The site on this target is a chemical patchwork: strands that carry basic side chains alternate with small hydrophobic patches, and acidic residues sit close by on the neighbouring loops. A binder has to offer negative charge to the lysines and arginines, greasy side chains to the hydrophobic patches, and hydrogen bonds in between, without setting like charges against each other. The target is a YolD-like family protein from Turicimonas muris, and the binder is an antibody Fv. Every structure and every binding effect described here is computed; none has been measured in a laboratory.

Target sequence: MTGYEDAVKEASRFVAEKPLLDDHEVERINQILRDAIEFDDAVDLIIFEPDLHKSGGRVSRVTSRIKKIDETERKLVLENGRQIILENIIGIKTEDSSLDQVPW

Starting Fv, VH then VL: VH: QVQLQQSGAELVKPGASVKLSCTPSGFTLTNLWVQWVKQRPEQGLEWIGRIDPKDGDTKYDPKFQGKATITADTSSNTAYLQLSSLTSEDTAVYYCASTNDSDNSLNIFYYWGQGTTVTVSS VL: DIEMTQSPSSLGVSVGEKVTMSCKSSQNLLDSLDNINLLAWYQQKPGQSPKLLIYWASTRASGVPDRFTGTGSGTDFTLTISSVKAEDLAVYYCQQSLISPYTFGAGTKLELK

Modelled complex:
Amino acid sequence: MTGYEDAVKEASRFVAEKPLLDDHEVERINQILRDAIEFDDAVDLIIFEPDLHKSGGRVSRVTSRIKKIDETERKLVLENGRQIILENIIGIKTEDSSLDQVPW
Amino acid sequence: QVQLQQSGAELVKPGASVKLSCTPSGFTLTNLWVQWVKQRPEQGLEWIGRIDPKDGDTKYDPKFQGKATITADTSSNTAYLQLSSLTSEDTAVYYCASTNDSDNSLNIFYYWGQGTTVTVSS
Amino acid sequence: DIEMTQSPSSLGVSVGEKVTMSCKSSQNLLDSLDNINLLAWYQQKPGQSPKLLIYWASTRASGVPDRFTGTGSGTDFTLTISSVKAEDLAVYYCQQSLISPYTFGAGTKLELK
């Protein structure tokens, strides 16, 4: 019981507004994604999902290796085929750098 | 509904190569991701790798890099597992498995082939 | 790699008994976007291919009897058979599908007395 609740809390948080990224940070995220594909590295992605009824949405962490970036559909394709809208990727966690991008 | 038909048993000598096949019925191969799993006698299951037949993209457990080569031939509707430089450690049953072509379930192994026994013997 | 630890390794039971078996992962398997745990359970009867029982930790696959229940989240998962039948003699494997290699546990062998 307690363990389930703790895992859910650690996995995502509601935020009042979508975090804004400047062009520099978007470019940094894209470069890390390209490197992860090239070197077959797992990454922690920080994803914003808009709420259907409230202002803001949820910020979640997803761990995966990356299959490809689909430029035409504007989606990131994860190793297992799951697709993430590129504009909803708001951060990438690494040991040293991505912690400052997560609002929690 | 979907059946994955695998090729017949193989008795091979050390150092040889073998190529196993997996053919779905009821689906076109490009609607599936094809997984390969090894099971040595009285041992558990080991994931070898998978292929997306639409673009030929493969992924392997690093333990099988250089040992296993996974391919797909969309014209014959068949996926393949090739094992090279065979040793006694390669004696096992090899399964293919597949998922529905669904974003949320691509790594759920819904369907399993009957398995192909490979025996490496001198 | 994500390690999957199953316990016990084997289990002797009588028909009609309730059994539980454990699967623990070295990493959290919760996918927060869909709020699903990327954990599956398979049954392998002697001489047969594995068969999917449970996916997403708790969803029964088509045709699986309701005596099979998957529970748990995060790193701790349980498969329960509410009333064991003779046909349930098998090895049960858990598997994570969060990140490759998609590792299996070593299995729990269910033996009938």
């Amino acid at each position: 019981m307690t363990g389930y609740e703790d895992a859910v809390k650690e996995a995502s948080r509601f935020v009042a507004e979508k975090p804004l990224l400047d062009d520099h940070e978007v470019e940094r995220i894209n470069q890390i994604l390209r490197d992860a594909i090239e070197f077959d590295d797992a990454v922690d992605l920080i994803i914003f999902e808009p709420d259907l009824h409230k202002s803001g949405g949820r910020v979640s962490r997803v761990t995966s290796r990356i299959k490809k970036i689909d430029e035409t559909e504007r989606k990131l394709v994860l190793e297992n085929g799951r697709q993430i809208i590129l504009e909803n990727i708001i951060g990438i966690k690494t040991e040293d750098s991505s912690l400052d991008q997560v609002p929690w | 509904q979907v059946q994955l038909q695998q090729s017949g048993a193989e008795l091979v000598k050390p150092g040889a190569s073998v190529k196993l096949s997996c053919t779905p019925s009821g689906f076109t191969l490009t609607n599936l991701w094809v997984q390969w799993v090894k099971q040595r006698p009285e041992q558990g299951l080991e994931w070898i790798g998978r292929i997306d037949p639409k673009d030929g993209d493969t992924k392997y457990d690093p333990k099988f890099q250089g040992k296993a080569t996974i391919t797909a031939d969309t014209s014959s509707n068949t996926a393949y597992l090739q094992l090279s430089s065979l040793t006694s450690e390669d004696t096992a049953v090899y399964y293919c498995a597949s998922t529905n072509d669904s974003d949320n379930s691509l790594n759920i192994f819904y369907y399993w082939g009957q398995g192909t026994t490979v025996t490496v013997s001198s | 790699d994500i390690e999957m630890t199953q316990s016990p390794s084997s289990l002797g039971v009588s028909v009609g008994e309730k059994v539980t078996m454990s699967c623990k992962s070295s990493q959290n398997l919760l996918d927060s976007l869909d709020n699903i745990n990327l954990l599956a359970w398979y049954q392998q009867k002697p001489g047969q291919s594995p068969k999917l029982l449970i996916y997403w930790a708790s969803t029964r696959a088509s045709g699986v009897p309701d005596r099979f229940t998957g529970t748990g989240s995060g790193t701790d998962f349980t498969l329960t058979i509410s009333s064991v039948k003779a046909e349930d003699l098998a090895v049960y494997y858990c598997q994570q599908s969060l990140i490759s290699p998609y590792t299996f546990g070593a299995g729990t062998k269910l033996e009938l007395k």

Residues are numbered sequentially along each chain as shown. In the starting model, VH Trp33 packs against target Lys67, Glu79, Asn80 and Gly81, while VL Leu33 sits among target Ile47, Glu49, Val62 and Arg82. This Fv is the first parent; a candidate replaces it only if its predicted binding is better.

The first candidate carries two mutations, VH aspartate 55 to phenylalanine and VL aspartate 34 to glycine. In the parent, VH Asp55 forms a salt bridge with target Lys67, and VL Asp34 forms one with target Arg82. Scored by computation against the parent, the double variant is judged far worse in predicted binding, and the parent stays. The model settles on no reliable pose, so new contacts cannot be read. A likely reason is that both mutations remove a negative charge that faces a basic target residue.

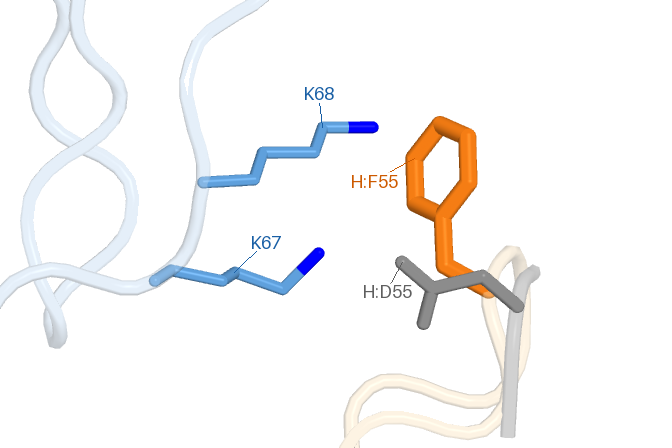
VH aspartate 55 to phenylalanine, laid onto the parent's pose, near target Lys67 and Lys68 (old side chain gray, new one orange, target residues blue). Throughout, dashed lines are the polar contacts of just the one model drawn; a bond that most other predictions lack is treated as absent in the text.

The next candidate combines VH aspartate 57 to tyrosine, VL isoleucine 99 to lysine and VL serine 100 to glycine. VH Asp57 packs against target Lys67, VL Ile99 against target Thr63, Ser64 and Arg65, and VL Ser100 hydrogen-bonds to target Arg65 and Glu79 through both backbone and side chain. Swapping in all three is predicted to leave a far weaker binder of the target, so the parent is kept. No trustworthy pose emerges. Lysine 99 probably brings an unwelcome positive charge close to target Arg65, though the three effects cannot be separated.

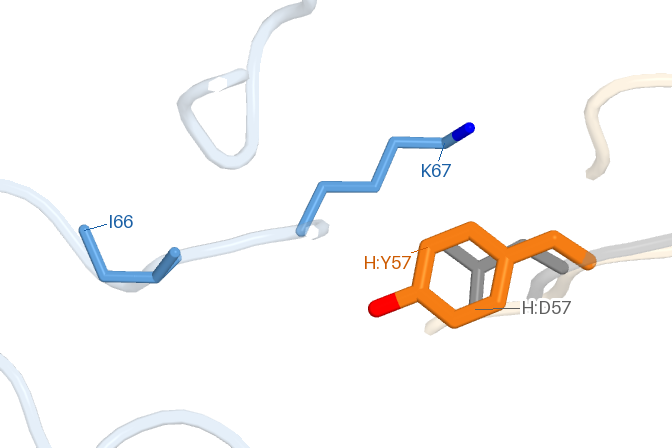
VH aspartate 57 to tyrosine, laid onto the parent's pose, near target Ile66 and Lys67.

Another triple candidate has VH aspartate 103 to threonine, VH asparagine 107 to methionine and VL leucine 33 to arginine. VH Asp103 has no steady target contact, VH Asn107 packs against target Asn80, and VL Leu33 fills the patch around target Ile47, Glu49, Val62 and Arg82. Here is the takeaway for this trio: predicted binding deteriorates sharply, and the parent remains. The modelled interface is too uncertain to interpret. Arginine 33 plausibly suits this patch poorly, being charged where hydrophobic contact is on offer and close to target Arg82.

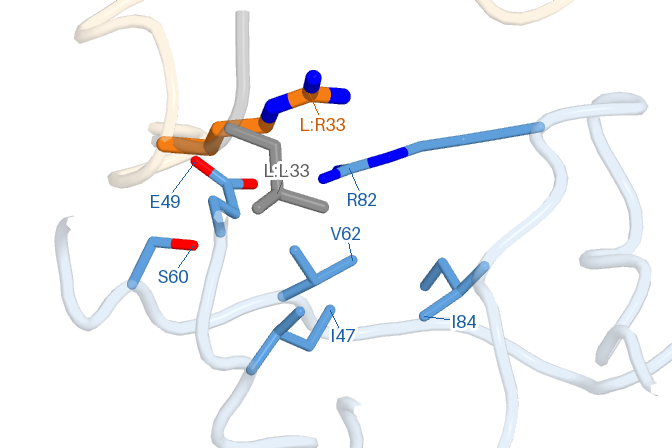
VL leucine 33 to arginine, near target Ile47, Glu49, Ser60, Val62, Arg82 and Ile84.

A single mutation follows, VL leucine 38 to histidine. VL Leu38 lies at the edge of the interface and only grazes target Asn80. The histidine variant is compared with the parent by computation, and its predicted binding is judged far worse; the parent stays. The variant gives no dependable pose, and so light a contact in the parent does not explain so large a predicted loss.

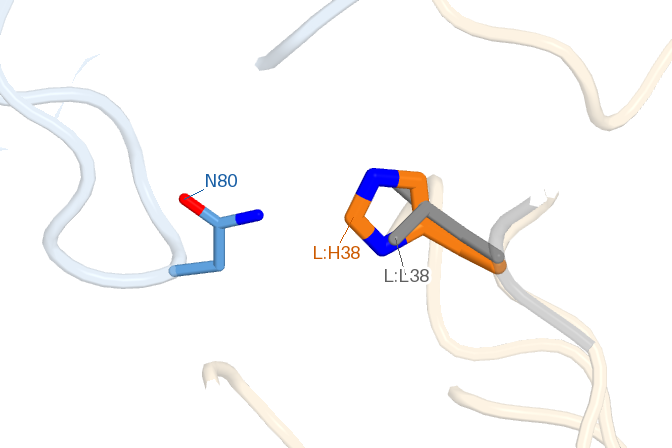
VL leucine 38 to histidine, laid onto the parent's pose, near target Asn80.

The same VL position changes again in a candidate that pairs VH leucine 106 to glycine with VL leucine 38 to arginine. VH Leu106 makes slight contact with target Asn80 and Arg82, and VL Leu38 again has only its light touch on target Asn80. Swapping in this pair is predicted to leave a much weaker binder, and the parent is retained. The model cannot place the variant with confidence. Both mutations give up a hydrophobic side chain, which may matter, but the parent's contacts do not show why the effect is so large.

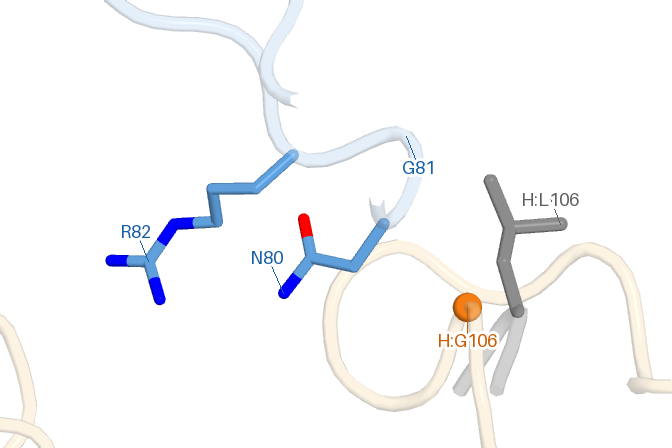
VH leucine 106 to glycine, near target Asn80, Gly81 and Arg82.

Next comes VH aspartate 52 to tyrosine, alone. VH Asp52 both packs against target Lys67 and forms a salt bridge with it. Here is the takeaway for tyrosine 52: predicted binding falls steeply, and the parent is unchanged. No pose is firm enough to show what the tyrosine touches. Because this is the only mutation, the predicted loss belongs to it, and the likely cause is the missing negative charge opposite target Lys67.

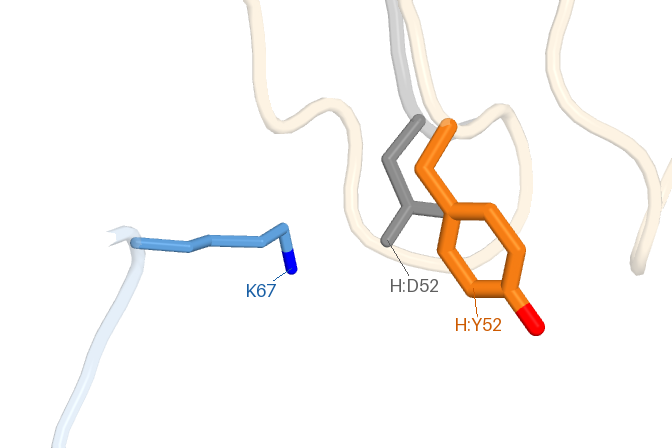
VH aspartate 52 to tyrosine, laid onto the parent's pose, near target Lys67.

VL leucine 33 to asparagine is also tested alone. The leucine packs against target Ile47, Glu49, Val62 and Arg82. Scored against the parent, the asparagine variant is judged far worse in predicted binding, and the parent stays. Its contacts cannot be assigned with confidence. The probable reason is polarity: asparagine is close to leucine in size but a poor partner for target Ile47 and Val62.

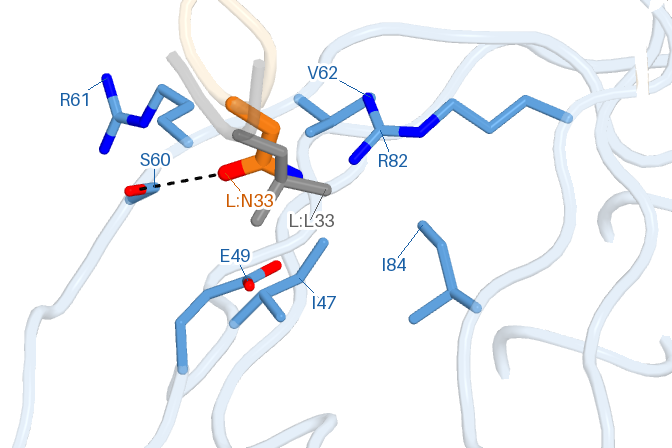
VL leucine 33 to asparagine, near target Ile47, Glu49, Ser60, Arg61, Val62, Arg82 and Ile84.

Two glycines enter together in the next candidate, through VL serine 32 to glycine and VL tyrosine 102 to glycine. VL Ser32 packs against target Ala11, and VL Tyr102 hydrogen-bonds to target Glu79. Swapping in both is predicted to leave a far weaker binder of the target, and the parent is kept. The variant has no credible modelled pose. Glycine has no side chain with which to keep either contact, which probably contributes, but the pair does not show which loss matters more.

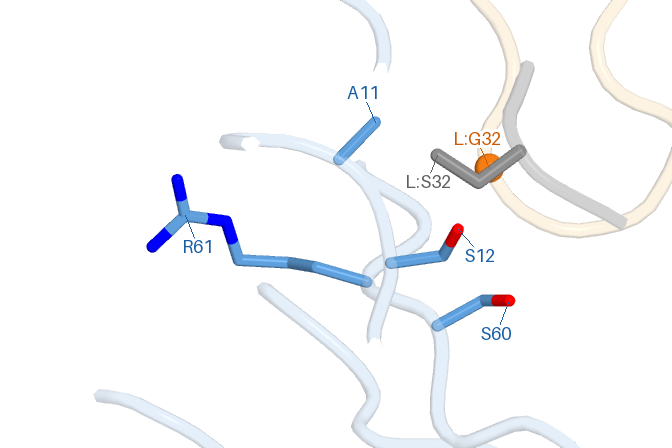
VL serine 32 to glycine, laid onto the parent's pose, near target Ala11, Ser12, Ser60 and Arg61.

The next candidate joins VH aspartate 55 to glutamate with VH aspartate 57 to glycine. VH Asp55 forms a salt bridge with target Lys67, and VH Asp57 packs against the same lysine. Here is the takeaway for the pair: predicted binding drops by a large margin, and the parent stands. The pose is again unreliable. Glutamate keeps the charge but is longer, while glycine removes a charge altogether; either change could be to blame.

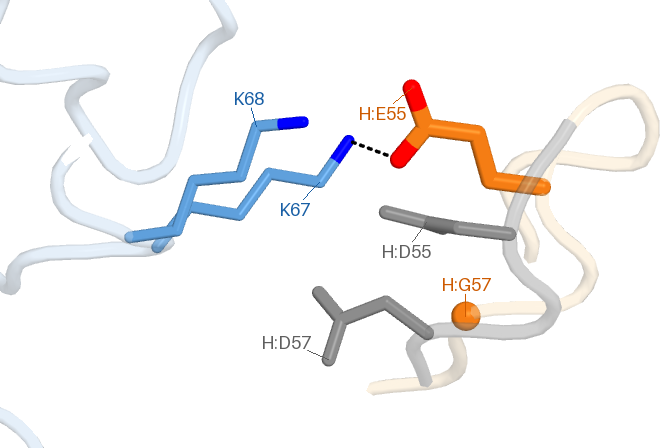
VH aspartate 55 to glutamate and VH aspartate 57 to glycine, near target Lys67 and Lys68.

VL position 38 returns with a single mutation, leucine 38 to phenylalanine. The leucine's only target contact is its faint one with Asn80. Compared with the parent by computation, the phenylalanine variant is judged better in predicted binding, and it becomes the new parent. Phe38 still does no more than brush target Asn80, while VL Leu33 now also packs against target Ile84. Phenylalanine stays hydrophobic, unlike the histidine and arginine tried here, but its direct contacts do not account for the gain.

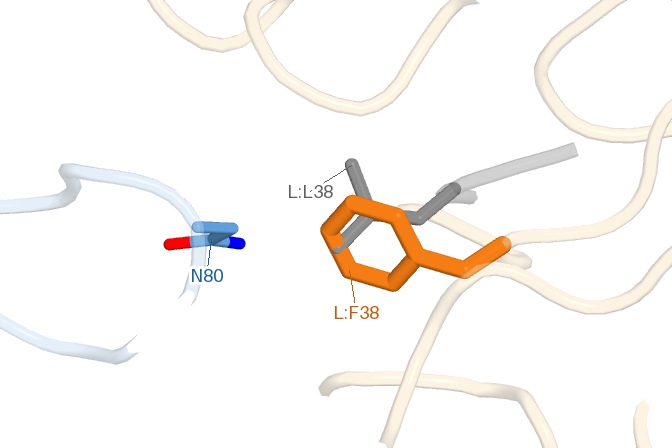
VL leucine 38 to phenylalanine, near target Asn80.

On this parent, a candidate combines VL leucine 30 to phenylalanine with VL isoleucine 99 to leucine. VL Leu30 has no steady target contact, and VL Ile99 now packs against target Thr63 alone. Swapping in both is predicted to leave a stronger binder of the target, so this candidate becomes the parent. Leu99 packs against target Ala42, Thr63 and Ser64, whereas Phe30 still has no steady target contact. VL Asp31 gains a salt bridge with target Arg82 and VL Phe38 packs against that arginine; VL Leu33 loses its contact there, and VL Ser32 its hydrogen bond to the backbone of target Ala11. The wider hydrophobic contact of Leu99 may help, but the pair leaves the credit undivided.

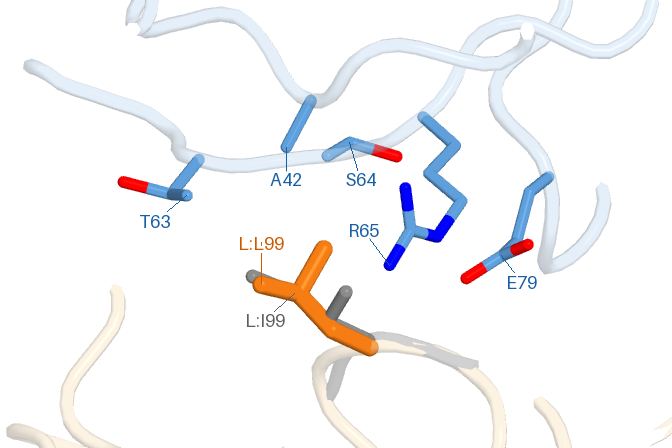
VL isoleucine 99 to leucine, near target Ala42, Thr63, Ser64, Arg65 and Glu79.

The following candidate has VH lysine 59 to arginine and VL serine 100 to tyrosine. VH Lys59 forms salt bridges with target Asp40 and Glu79 but lies close to the like charge of target Arg65; VL Ser100 hydrogen-bonds to target Arg65 and Glu79. Here is the takeaway for the two together: predicted binding deteriorates, and the parent is kept. Arg59 retains both salt bridges, packs against target Glu79 and hydrogen-bonds to the backbone of target Ile66. Tyr100 reaches the backbone of target Glu79 and packs against Glu79 and Asn80. The pose shifts, however: VH Arg50 gains a hydrogen bond to the backbone of target Glu79, while VH Asn107, VL Ser32 and VL Leu99 lose contacts with target Asn80, Arg61 and Ala42. Losing serine's hydrogen bonds to target Arg65 may be part of the cost.

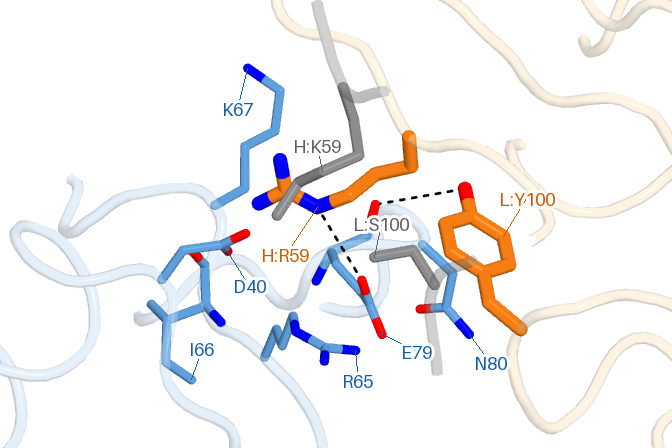
VH lysine 59 to arginine and VL serine 100 to tyrosine, near target Asp40, Arg65, Ile66, Lys67, Glu79 and Asn80.

Three mutations come next: VH aspartate 57 to isoleucine, VL serine 100 to isoleucine and VL tyrosine 102 to phenylalanine. VH Asp57 packs against target Lys67, VL Ser100 hydrogen-bonds to target Arg65 and Glu79, and VL Tyr102 both hydrogen-bonds to and packs against target Glu79. Scored against the parent, the triple variant is judged far worse in predicted binding, and the parent remains. It yields no pose worth reading. All three mutations remove polar groups next to charged target residues, a plausible shared cause.

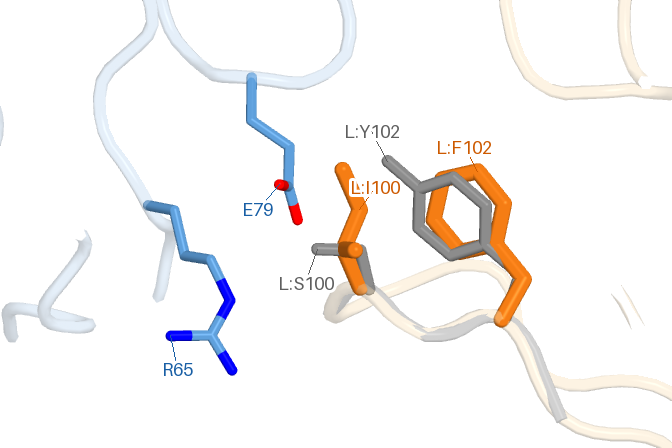
VL serine 100 to isoleucine and VL tyrosine 102 to phenylalanine, laid onto the parent's pose, near target Arg65 and Glu79.

Another triple candidate takes VH aspartate 52 to methionine, VL aspartate 31 to leucine and VL leucine 99 to serine. VH Asp52 forms a salt bridge with target Lys67, VL Asp31 forms one with target Arg82, and VL Leu99 packs against target Ala42, Thr63 and Ser64. Swapping in the trio is predicted to leave a far weaker binder, and the parent stays. The model offers no secure arrangement. The loss of two negative charges facing basic residues is a likely contributor, alongside the loss of hydrophobic contact at position 99.

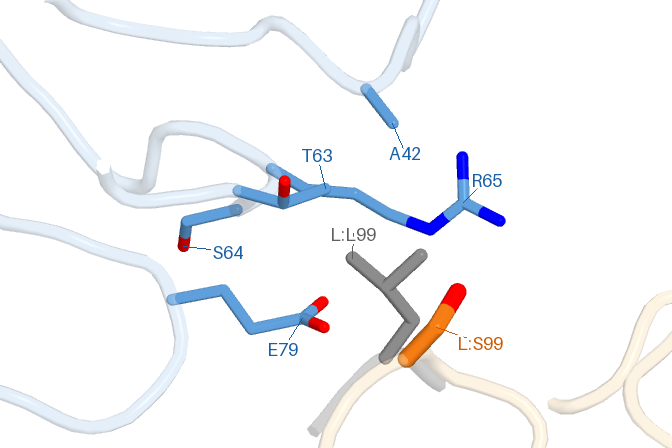
VL leucine 99 to serine, laid onto the parent's pose, near target Ala42, Thr63, Ser64, Arg65 and Glu79.

A further candidate brings VH leucine 106 to tyrosine, VL serine 32 to glutamate and VL leucine 98 to histidine. VH Leu106 packs against target Asn80, VL Ser32 hydrogen-bonds to the backbone of target Arg61, and VL Leu98 has only marginal contact with target Thr63 and Glu79. Here is the takeaway for the three: predicted binding improves, and the candidate becomes the parent. Tyr106 pairs with target Asn80 backbone to backbone, Glu32 keeps its hydrogen bond and also packs against target Arg61, and His98 packs against target Thr63. Around target Arg82, VL Leu33 and Asp34 gain packing while VL Asp31 loses its salt bridge and VL Phe38 its contact. Glutamate's negative charge plausibly suits target Arg61, but no single mutation can claim the gain.

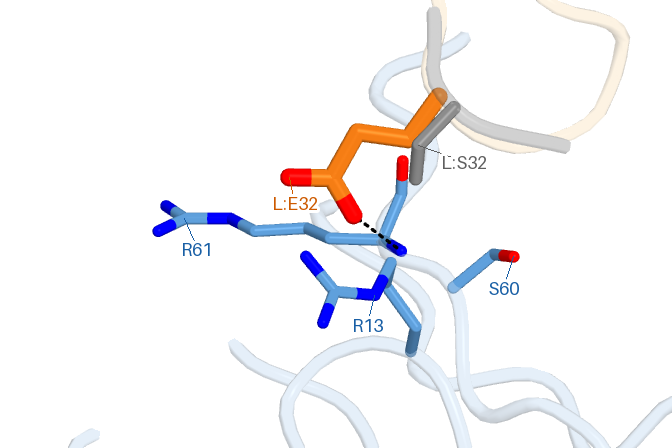
VL serine 32 to glutamate, near target Arg13, Ser60 and Arg61.

This last parent is the best design overall, with predicted binding far better than that of the starting Fv. It carries VH Tyr106 and VL Phe30, Glu32, Phe38, His98 and Leu99.

Final Fv, VH then VL: VH: QVQLQQSGAELVKPGASVKLSCTPSGFTLTNLWVQWVKQRPEQGLEWIGRIDPKDGDTKYDPKFQGKATITADTSSNTAYLQLSSLTSEDTAVYYCASTNDSDNSYNIFYYWGQGTTVTVSS VL: DIEMTQSPSSLGVSVGEKVTMSCKSSQNLFDELDNINFLAWYQQKPGQSPKLLIYWASTRASGVPDRFTGTGSGTDFTLTISSVKAEDLAVYYCQQSHLSPYTFGAGTKLELK

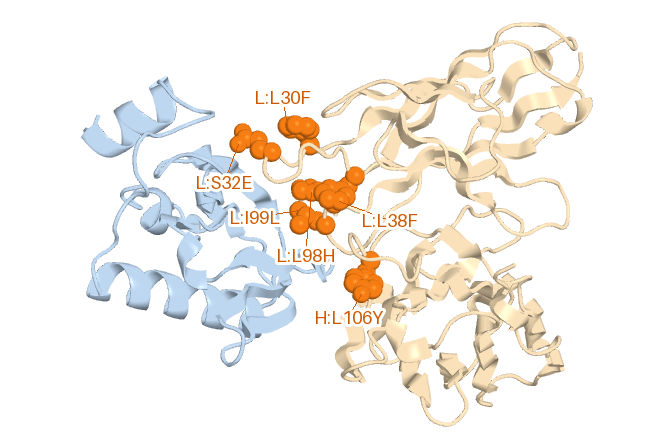
The whole final complex, target pale blue and binder pale orange, with side chains that differ from the start as orange spheres.

Taken together, the predictions favor a binder that meets target Lys67 with acidic side chains from VH. Aspartate at VH 52 has the clearest support, since tyrosine alone is predicted to be very costly there; aspartate at VH 55 and 57 also looks worth keeping, though those positions change only in combinations. VL position 33 wants a hydrophobic side chain such as leucine for the patch around target Ile47, Val62 and Ile84, and asparagine alone is strongly disfavored. VL position 38 favors phenylalanine over leucine, histidine and, less certainly, arginine, for reasons the contacts leave open. At VL 99, leucine appears in a better candidate, while lysine and serine appear only in much worse ones. VL Ser100 and Tyr102, which hydrogen-bond around target Arg65 and Glu79, are best left alone on present evidence, and so are the VL aspartates near target Arg82. Glutamate at VL 32, tyrosine at VH 106 and histidine at VL 98 are favored only as a group. VH Trp33 keeps its broad packing throughout the confident models but is never varied, so its importance remains untested. What to avoid, on these predictions, is removing negative charge opposite the target's basic residues, placing polar or charged groups in its hydrophobic patch, and stripping away the hydrogen-bonding side chains beside target Glu79.